Mutations in a nanobody designed against a Luteimonas protein

The target was a condensation domain-containing protein from Luteimonas.

Target sequence: MPAGERGRTRDLQRALRGYLSRHPGAADGIAGIRLWWLPAHLQGVGDRELRGALDDLVGRHEMQRTALIDGSELYASLATVAPVLHRHAQVRPTHH

Starting nanobody, with both chains numbered sequentially: QVQLQESGGGLVQAGGSLRLSCAASAADFSSLDMGWYRQAPGKERAAAAAAMSDGSTRAADSVKGRFTISRDNAKNTVYLQMNSLKPEDTAVYYCAARSEAETAPKYWGQGTQVTVSS

The predicted pose of the binder on its target:
Amino acid sequence: MPAGERGRTRDLQRALRGYLSRHPGAADGIAGIRLWWLPAHLQGVGDRELRGALDDLVGRHEMQRTALIDGSELYASLATVAPVLHRHAQVRPTHH
Amino acid sequence: QVQLQESGGGLVQAGGSLRLSCAASAADFSSLDMGWYRQAPGKERAAAAAAMSDGSTRAADSVKGRFTISRDNAKNTVYLQMNSLKPEDTAVYYCAARSEAETAPKYWGQGTQVTVSS
């Protein structure tokens, strides 16, 4: 039976679940997830396919999704307390 | 402890090329996953390319075929060759690194500006 989009989605979700179990604080956008979370043999997946797999995990309450100001989305494990990209320090000095 | 220093940014016309370098100060550079993120004006920072410690390389769909990441473990350096540049590639480019135990890039450079004019 030829591998279809359903079979690749299952493979993606298995890889994502494995990553999340090893990295309980994980969070990133689509590109970062593909580049940093997925194994080499899944690097051929496009953003549309990966988004579908991630959105299904969100719908199953296995991940969370946050919309960012520029319309992009941040995907995170449920264990992540304040899902943000590692852009800037979140805490500003109050005194010096 | 890892420190990262980017270089090679500048102004270039659309269709042109630039090569970014990131020199790393690290005790075990070869065990690090290295990558490039970029942040365009008004946008969130996003992953562009990664050179994994196992020797594989990866690129975001938006730059695939145009950007090539490479690394030289003997020089503790990662490179981003950017070809066929477009105005939408205008951004600050950050070198990033993590060890395998970390969930996301932990170490960041200060960034280098790339500006692509039409």
């Amino acid at each position: 039976m030829p591998a279809g989009e359903r079979g690749r989605t299952r493979d993606l979700q298995r890889a994502l679940r494995g990553y999340l179990s090893r990295h309980p604080g994980a969070a990133d956008g689509i590109a970062g997830i593909r580049l940093w979370w997925l194994p080499a043999h899944l690097q051929g997946v496009g953003d549309r396919e990966l988004r579908g797999a991630l959105d299904d995990l969100v719908g199953r309450h296995e991940m969370q999704r946050t919309a960012l100001i520029d319309g992009s989305e941040l995907y995170a494990s449920l264990a992540t307390v304040a899902p943000v990209l590692h852009r800037h320090a979140q805490v500003r000095p109050t005194h010096h | 402890q890892v420190q990262l220093q980017e270089s090679g940014g500048g102004l270039v016309q659309a269709g042109g090329s630039l090569r970014l370098s990131c020199a790393a100060s690290a005790a075990d550079f070869s065990s690090l996953d290295m990558g490039w993120y970029r942040q365009a004006p008004g946008k969130e920072r996003a992953a562009a390319a990664a050179a994994m410690s196992d020797g594989s390389t990866r690129a975001a769909d938006s730059v695939k075929g145009r950007f090539t990441i490479s690394r030289d473990n003997a020089k503790n350096t990662v490179y981003l060759q950017m070809n066929s540049l477009k105005p939408e590639d205008t951004a600050v480019y950050y070198c990033a690194a993590r060890s395998e135990a970390e969930t996301a890039p932990k170490y960041w450079g200060q960034g280098t500006q790339v500006t692509v004019s039409s």

All structures and binding effects described here were computed, and none was measured.

The first candidate, E102->N in CDR3, was predicted to leave the complex about as stable as before. E102 had only grazed target Y19 and H23, whereas N102 formed a backbone hydrogen bond to H23. That bond brought no evident gain, and the starting design remained the incumbent.

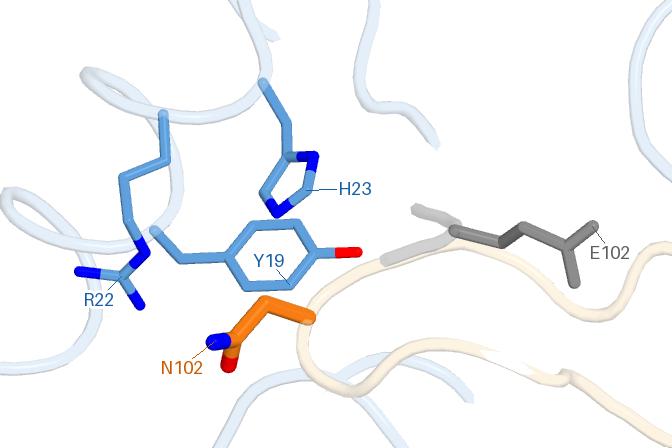
E102->N near target Y19, R22 and H23, with the old side chain gray, the new one orange and target residues blue. The close-ups each come from a single predicted structure, whose polar contacts are dashed; the text goes by what most predictions agree on, which may be fewer bonds.

With A50->V in CDR2, the target was expected to be held about equally tightly. Both side chains rested against L35 and W36 on a target helix, so the larger valine found no new partner. Binder D61 lost its packing against target D47, and the mutation was not kept.

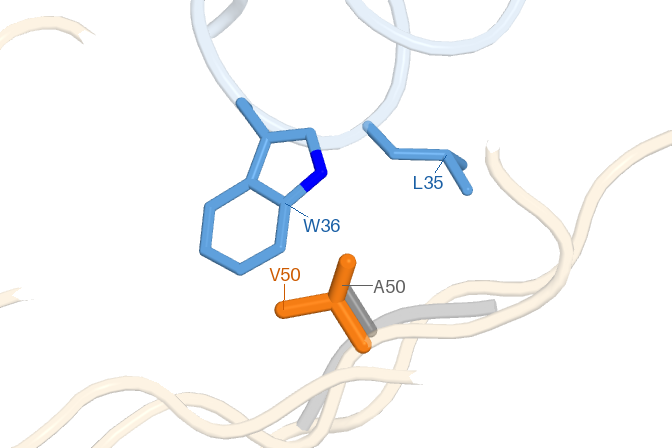
A50->V beside target L35 and W36.

For T103->A in CDR3, the computed result was tighter binding. T103 had made a backbone hydrogen bond to target Y19 and leaned on H23, while alanine touched both only lightly. The thinner contacts did not explain the gain. This candidate became the incumbent.

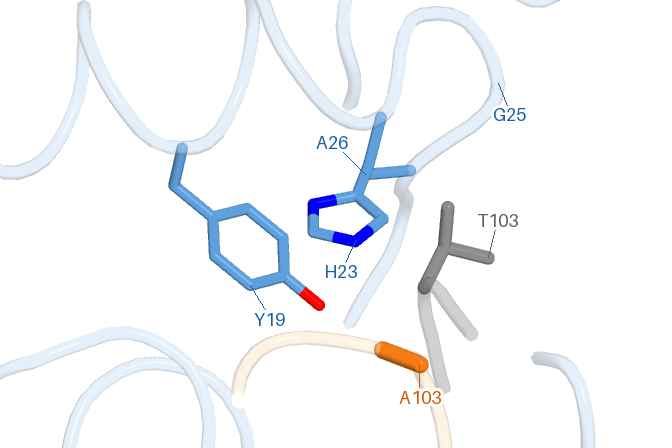
T103->A with target Y19, H23, G25 and A26.

A50->M + E102->H greatly reduced predicted binding. M50 still lay against target L35 and W36, and H102 added a backbone hydrogen bond to H23. However, binder E44 lost its packing with target D70, and binder R45 and D61 lost hydrogen bonds to the backbone of target R87 and D47, respectively. The long methionine may have displaced the framework, but neither mutation was tested alone.

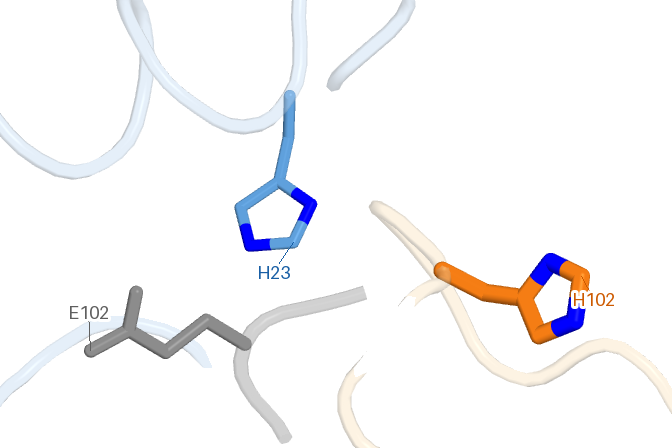
E102->H beside target H23, with the old binder overlaid on the new pose.

M52->L + A101->S stabilized the modelled complex. In CDR2, M52 had merely brushed target L35, whereas leucine packed against W36, plausibly a good match of branched hydrocarbon and indole ring. In CDR3, S101 came into faint contact with target H23. Binder K64 gained a hydrogen bond to the backbone of target Q43, and binder A59 lost its backbone bond to target R34. Both mutations were carried forward, with their separate contributions unresolved.

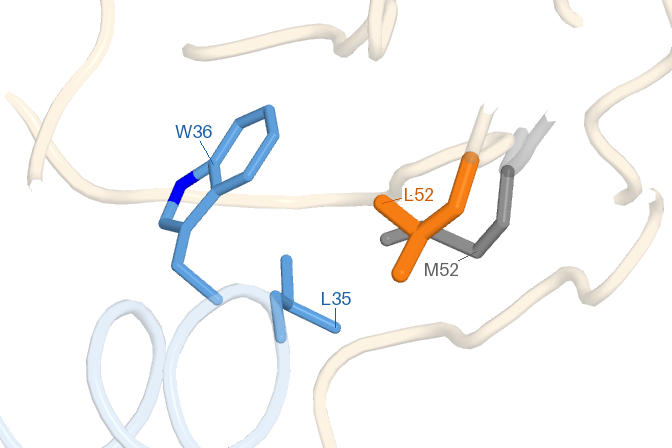
M52->L with target L35 and W36.

With the reversion A103->T, the target was predicted to be held far more weakly. In the incumbent, A103 now made a backbone hydrogen bond to target Y19 and lay against H23, and threonine did the same. The contacts therefore offered no explanation, although the result agreed with the earlier preference for alanine.

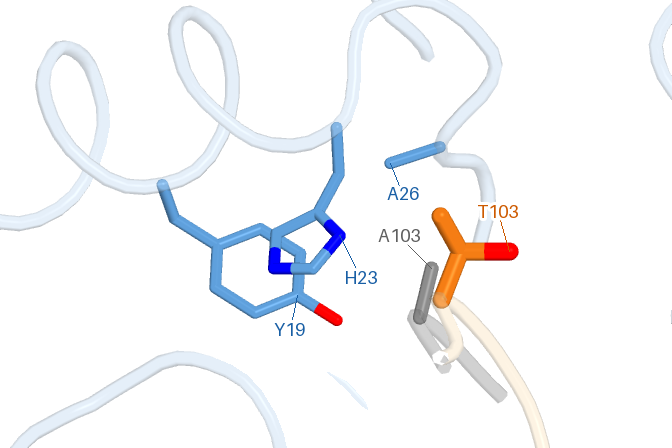
A103->T with target Y19, H23 and A26.

For S56->T in CDR2, computed binding was much weaker. Serine had grazed target A40, and threonine kept no consistent contact with the target. So small a loss hardly accounted for the outcome, and the branched side chain may instead have disturbed the loop.

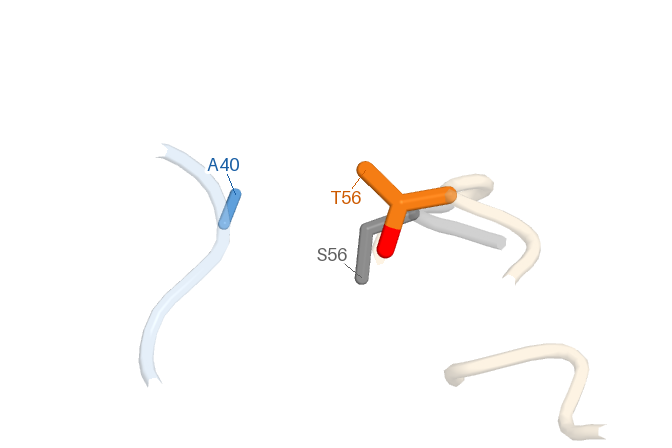
S56->T near target A40.

D33->V + R98->I sharply reduced predicted binding. In CDR1, valine lay against target W36 as aspartate had. In CDR3, R98 had packed against W36 while hydrogen bonding to its backbone and to target Y19. Isoleucine touched H23 and W36 but could not supply those bonds. The pose shifted, separating binder A47 from target A31 and binder L52 from W36, and binder D61 lost its bond to the backbone of target D47.

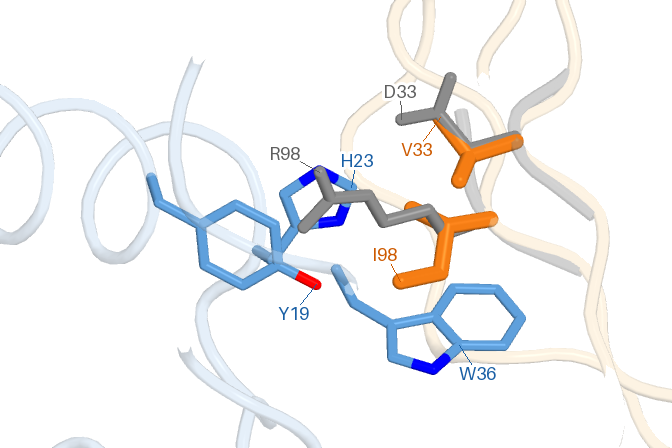
D33->V + R98->I with target Y19, H23 and W36, the old binder overlaid on the new pose.

L52->F + R98->K strongly destabilized the modelled complex. Both new residues contacted target W36, but lysine, despite retaining the charge, made none of arginine's hydrogen bonds. Binder Y37 also lost its packing against W36, and binder K64 its bond to target Q43. Crowding by phenylalanine, loss of the guanidinium group, or both could have been responsible.

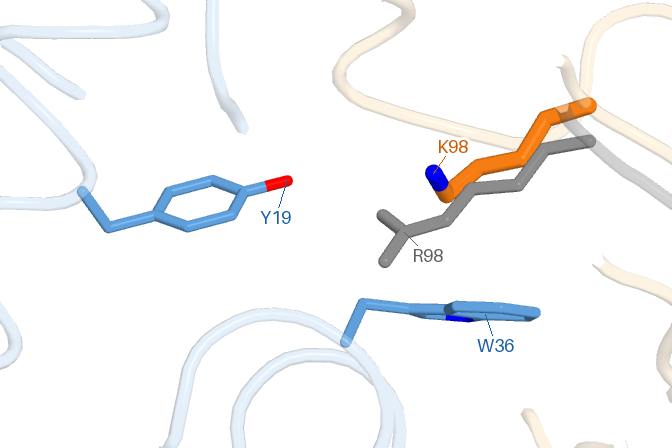
R98->K with target Y19 and W36.

With D33->E + R58->Y, the target was expected to be held far more weakly. No reliable pose emerged, so the new contacts could not be assessed. In the incumbent, R58 in CDR2 had hydrogen bonded to the backbone of target L35 and L38 and lain against L35 and Q43. Arginine suits exposed backbone carbonyls, and tyrosine probably could not replace it, although D33->E may also have contributed.

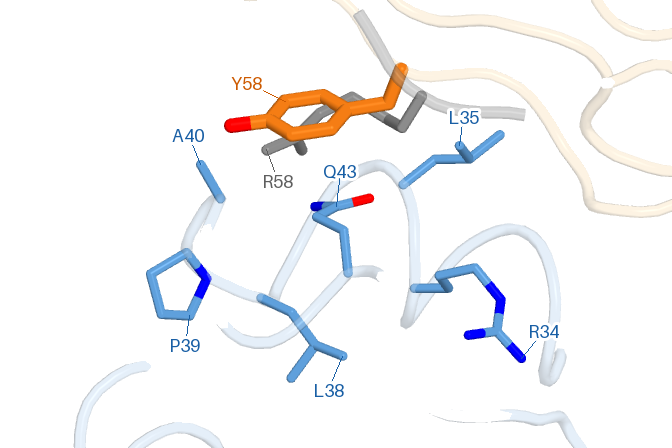
R58->Y with target R34, L35, L38, P39, A40 and Q43.

For D33->R + R98->S, computed binding was essentially unaltered. S98 kept only a marginal contact with target W36, but R33 packed against that residue and took over the hydrogen bond to target Y19. The pose shifted, and binder E100 gained a backbone bond to target H23. Binder A50, L52 and D61 lost contacts with target L35, W36 and D47, respectively. Arginine in CDR1 apparently compensated for its removal from CDR3, but the incumbent was retained.

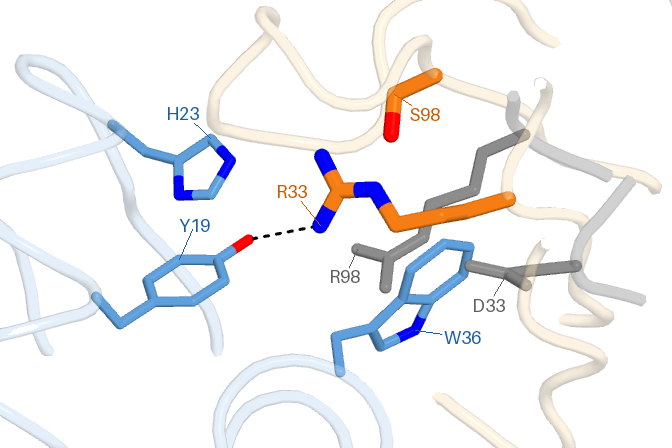
D33->R + R98->S with target Y19, H23 and W36.

The double reversion L52->M + A103->T greatly reduced predicted binding. Methionine gave up leucine's packing against target W36 and only skimmed L35, while T103 matched alanine's contacts with target Y19 and H23. Since A103->T alone had already been very costly, this candidate did not establish the value of L52.

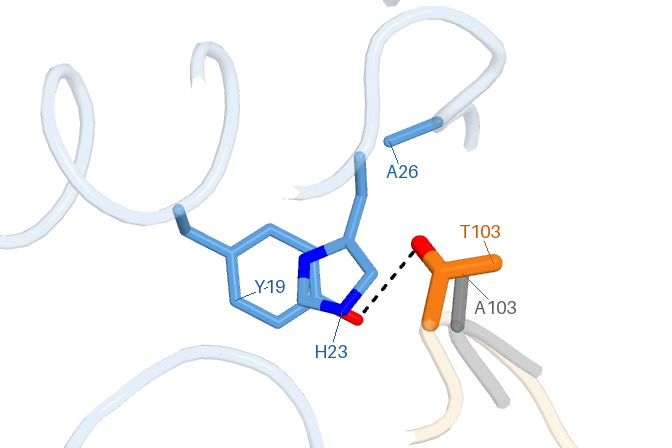
A103->T with target Y19, H23 and A26.

E102->S destabilized the modelled complex. Glutamate and serine both sat at the edge of the interface, in slight contact with target Y19 and H23, so the contacts did not reveal why. Loss of charge alone seemed an unlikely cause, since neutral asparagine had been tolerated in the starting design.

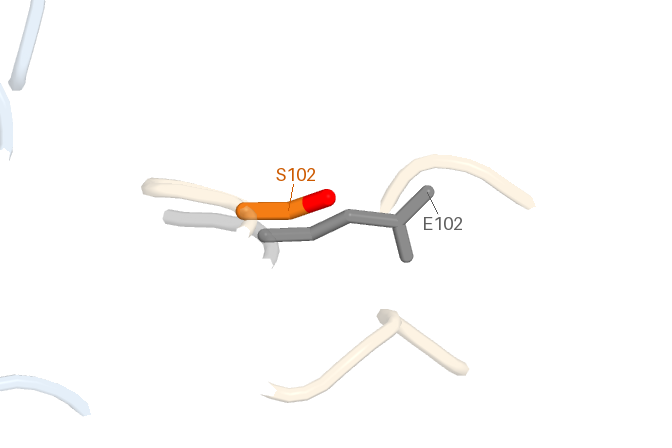
E102->S, with no target residue near enough to be drawn.

With D33->Q + R98->D, the target was predicted to be held much more weakly. Both new side chains touched target W36, but the hydrogen bonds from position 98 to target Y19 and the W36 backbone disappeared, and glutamine did not replace them. Binder L52 lost contact with W36, and binder K64 its bond to target Q43. The result again suggested that this patch favored an arginine.

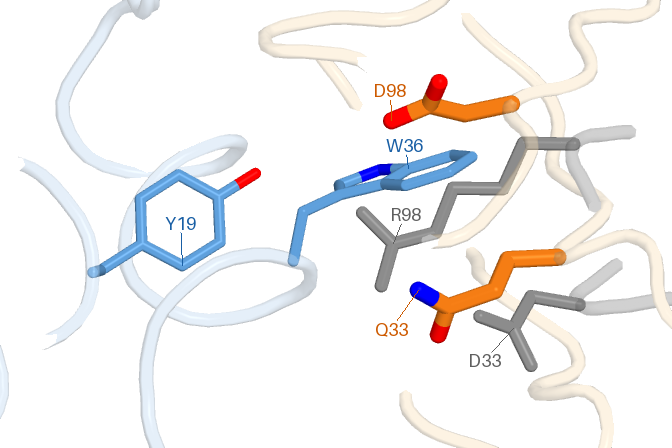
D33->Q + R98->D with target Y19 and W36.

For A103->P + P105->D in CDR3, the computed result was tighter binding. P103 gave up alanine's backbone hydrogen bond to target Y19 and lightly touched R22, H23 and P24. D105 made no lasting target contact, whereas P105 had rested against W36. The pose shifted, bringing binder Y37 against target D28, binder A96 against W36 and binder R98 against H23. Binder A50 and L52 lost their packing with target L35 and W36, respectively, and binder D61 its salt bridge to target R34. Moving the proline may have reshaped the loop and let other residues fit better. The pair entered the incumbent together.

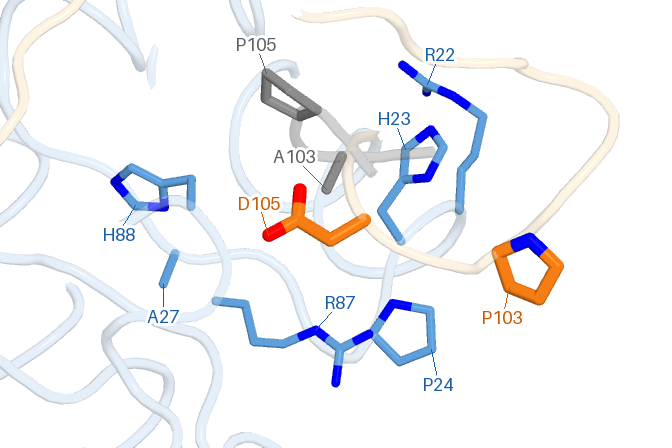
A103->P + P105->D with target R22, H23, P24, A27, R87 and H88, the old binder overlaid on the new pose.

G35->F in CDR1 sharply reduced predicted binding. Glycine had scarcely touched target W36, and phenylalanine packed against it. However, binder D33 lost contact with W36, binder R58 lost its bond to the backbone of target L38, and binder D61 moved away from target D47. The ring probably filled space needed to seat the tryptophan.

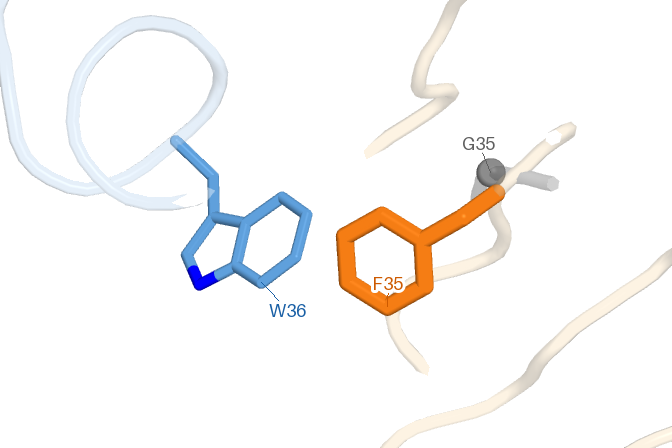
G35->F beside target W36.

R58->Y + A96->V strongly destabilized the predicted complex, and no dependable pose was obtained. The pair removed the arginine that bonded to the backbone of target L35 and L38 and enlarged a small CDR3 residue lying against target W36. Either mutation could have impaired the fit.

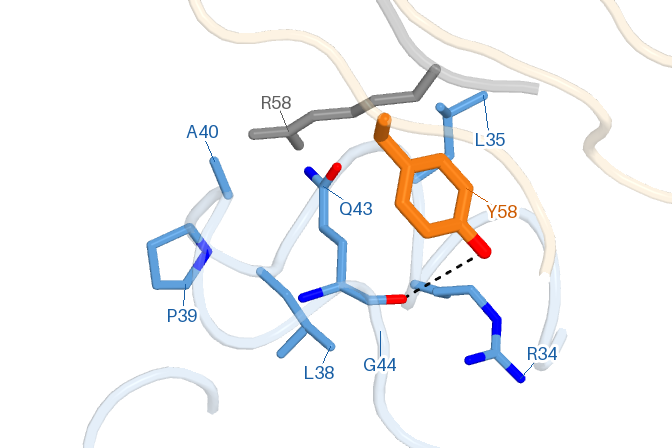
R58->Y with target R34, L35, L38, P39, A40, Q43 and G44.

With R58->F, the target was expected to be held far more weakly, and the pose was again uncertain. This candidate isolated position 58. Phenylalanine cannot donate side-chain hydrogen bonds to the backbone of target L35 and L38, and its outcome suggested that losing arginine could also explain both candidates containing Y58.

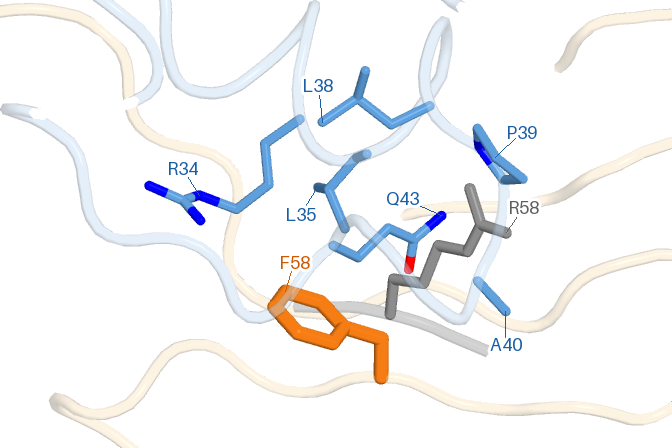
R58->F with target R34, L35, L38, P39, A40 and Q43.

The best design overall carried M52->L + A101->S + T103->P + P105->D. It was predicted to bind far better than the starting nanobody, and its interface was modelled with confidence.

Final sequence: QVQLQESGGGLVQAGGSLRLSCAASAADFSSLDMGWYRQAPGKERAAAAAALSDGSTRAADSVKGRFTISRDNAKNTVYLQMNSLKPEDTAVYYCAARSESEPADKYWGQGTQVTVSS

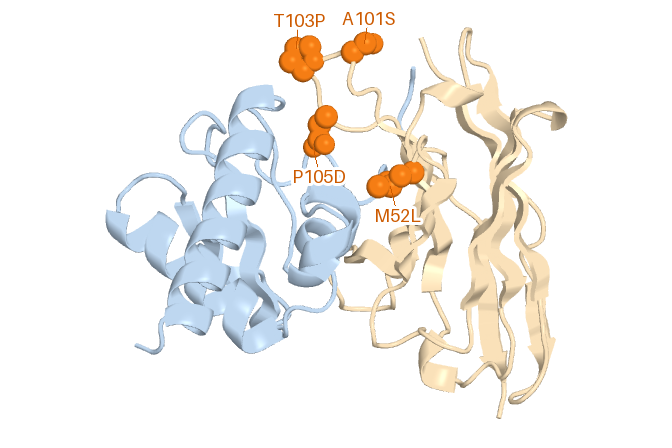
The final complex, with the target pale blue, the binder pale orange and side chains differing from the start as orange spheres.

Overall, the predictions favored a binder that surrounded target W36, using D33, Y37, A50, A96, R98 and K106, with glycine at binder position 35 leaving room. They favored arginine at 58 for the backbone of target L35 and L38, and an arginine reaching target Y19 and W36, from position 98 or, in a candidate that fared about equally, from 33. The final interface also paired binder Y37 and K106 with target D28 through a hydrogen bond and a salt bridge, binder E100 with target H23, binder A47 with target A31, and binder K43 and E44 with the target's L68 to D70 segment, although these binder positions were never varied.

In the loops, the predictions preferred serine to threonine at 56, glutamate to serine at 102, and alanine to threonine at 103, with P103 and D105 together better still. They argued against aromatic residues at 35 or 58 and against removing R98 without a replacement arginine. Added bulk near target W36 did not reliably help, particularly when it came at the expense of existing hydrogen bonds.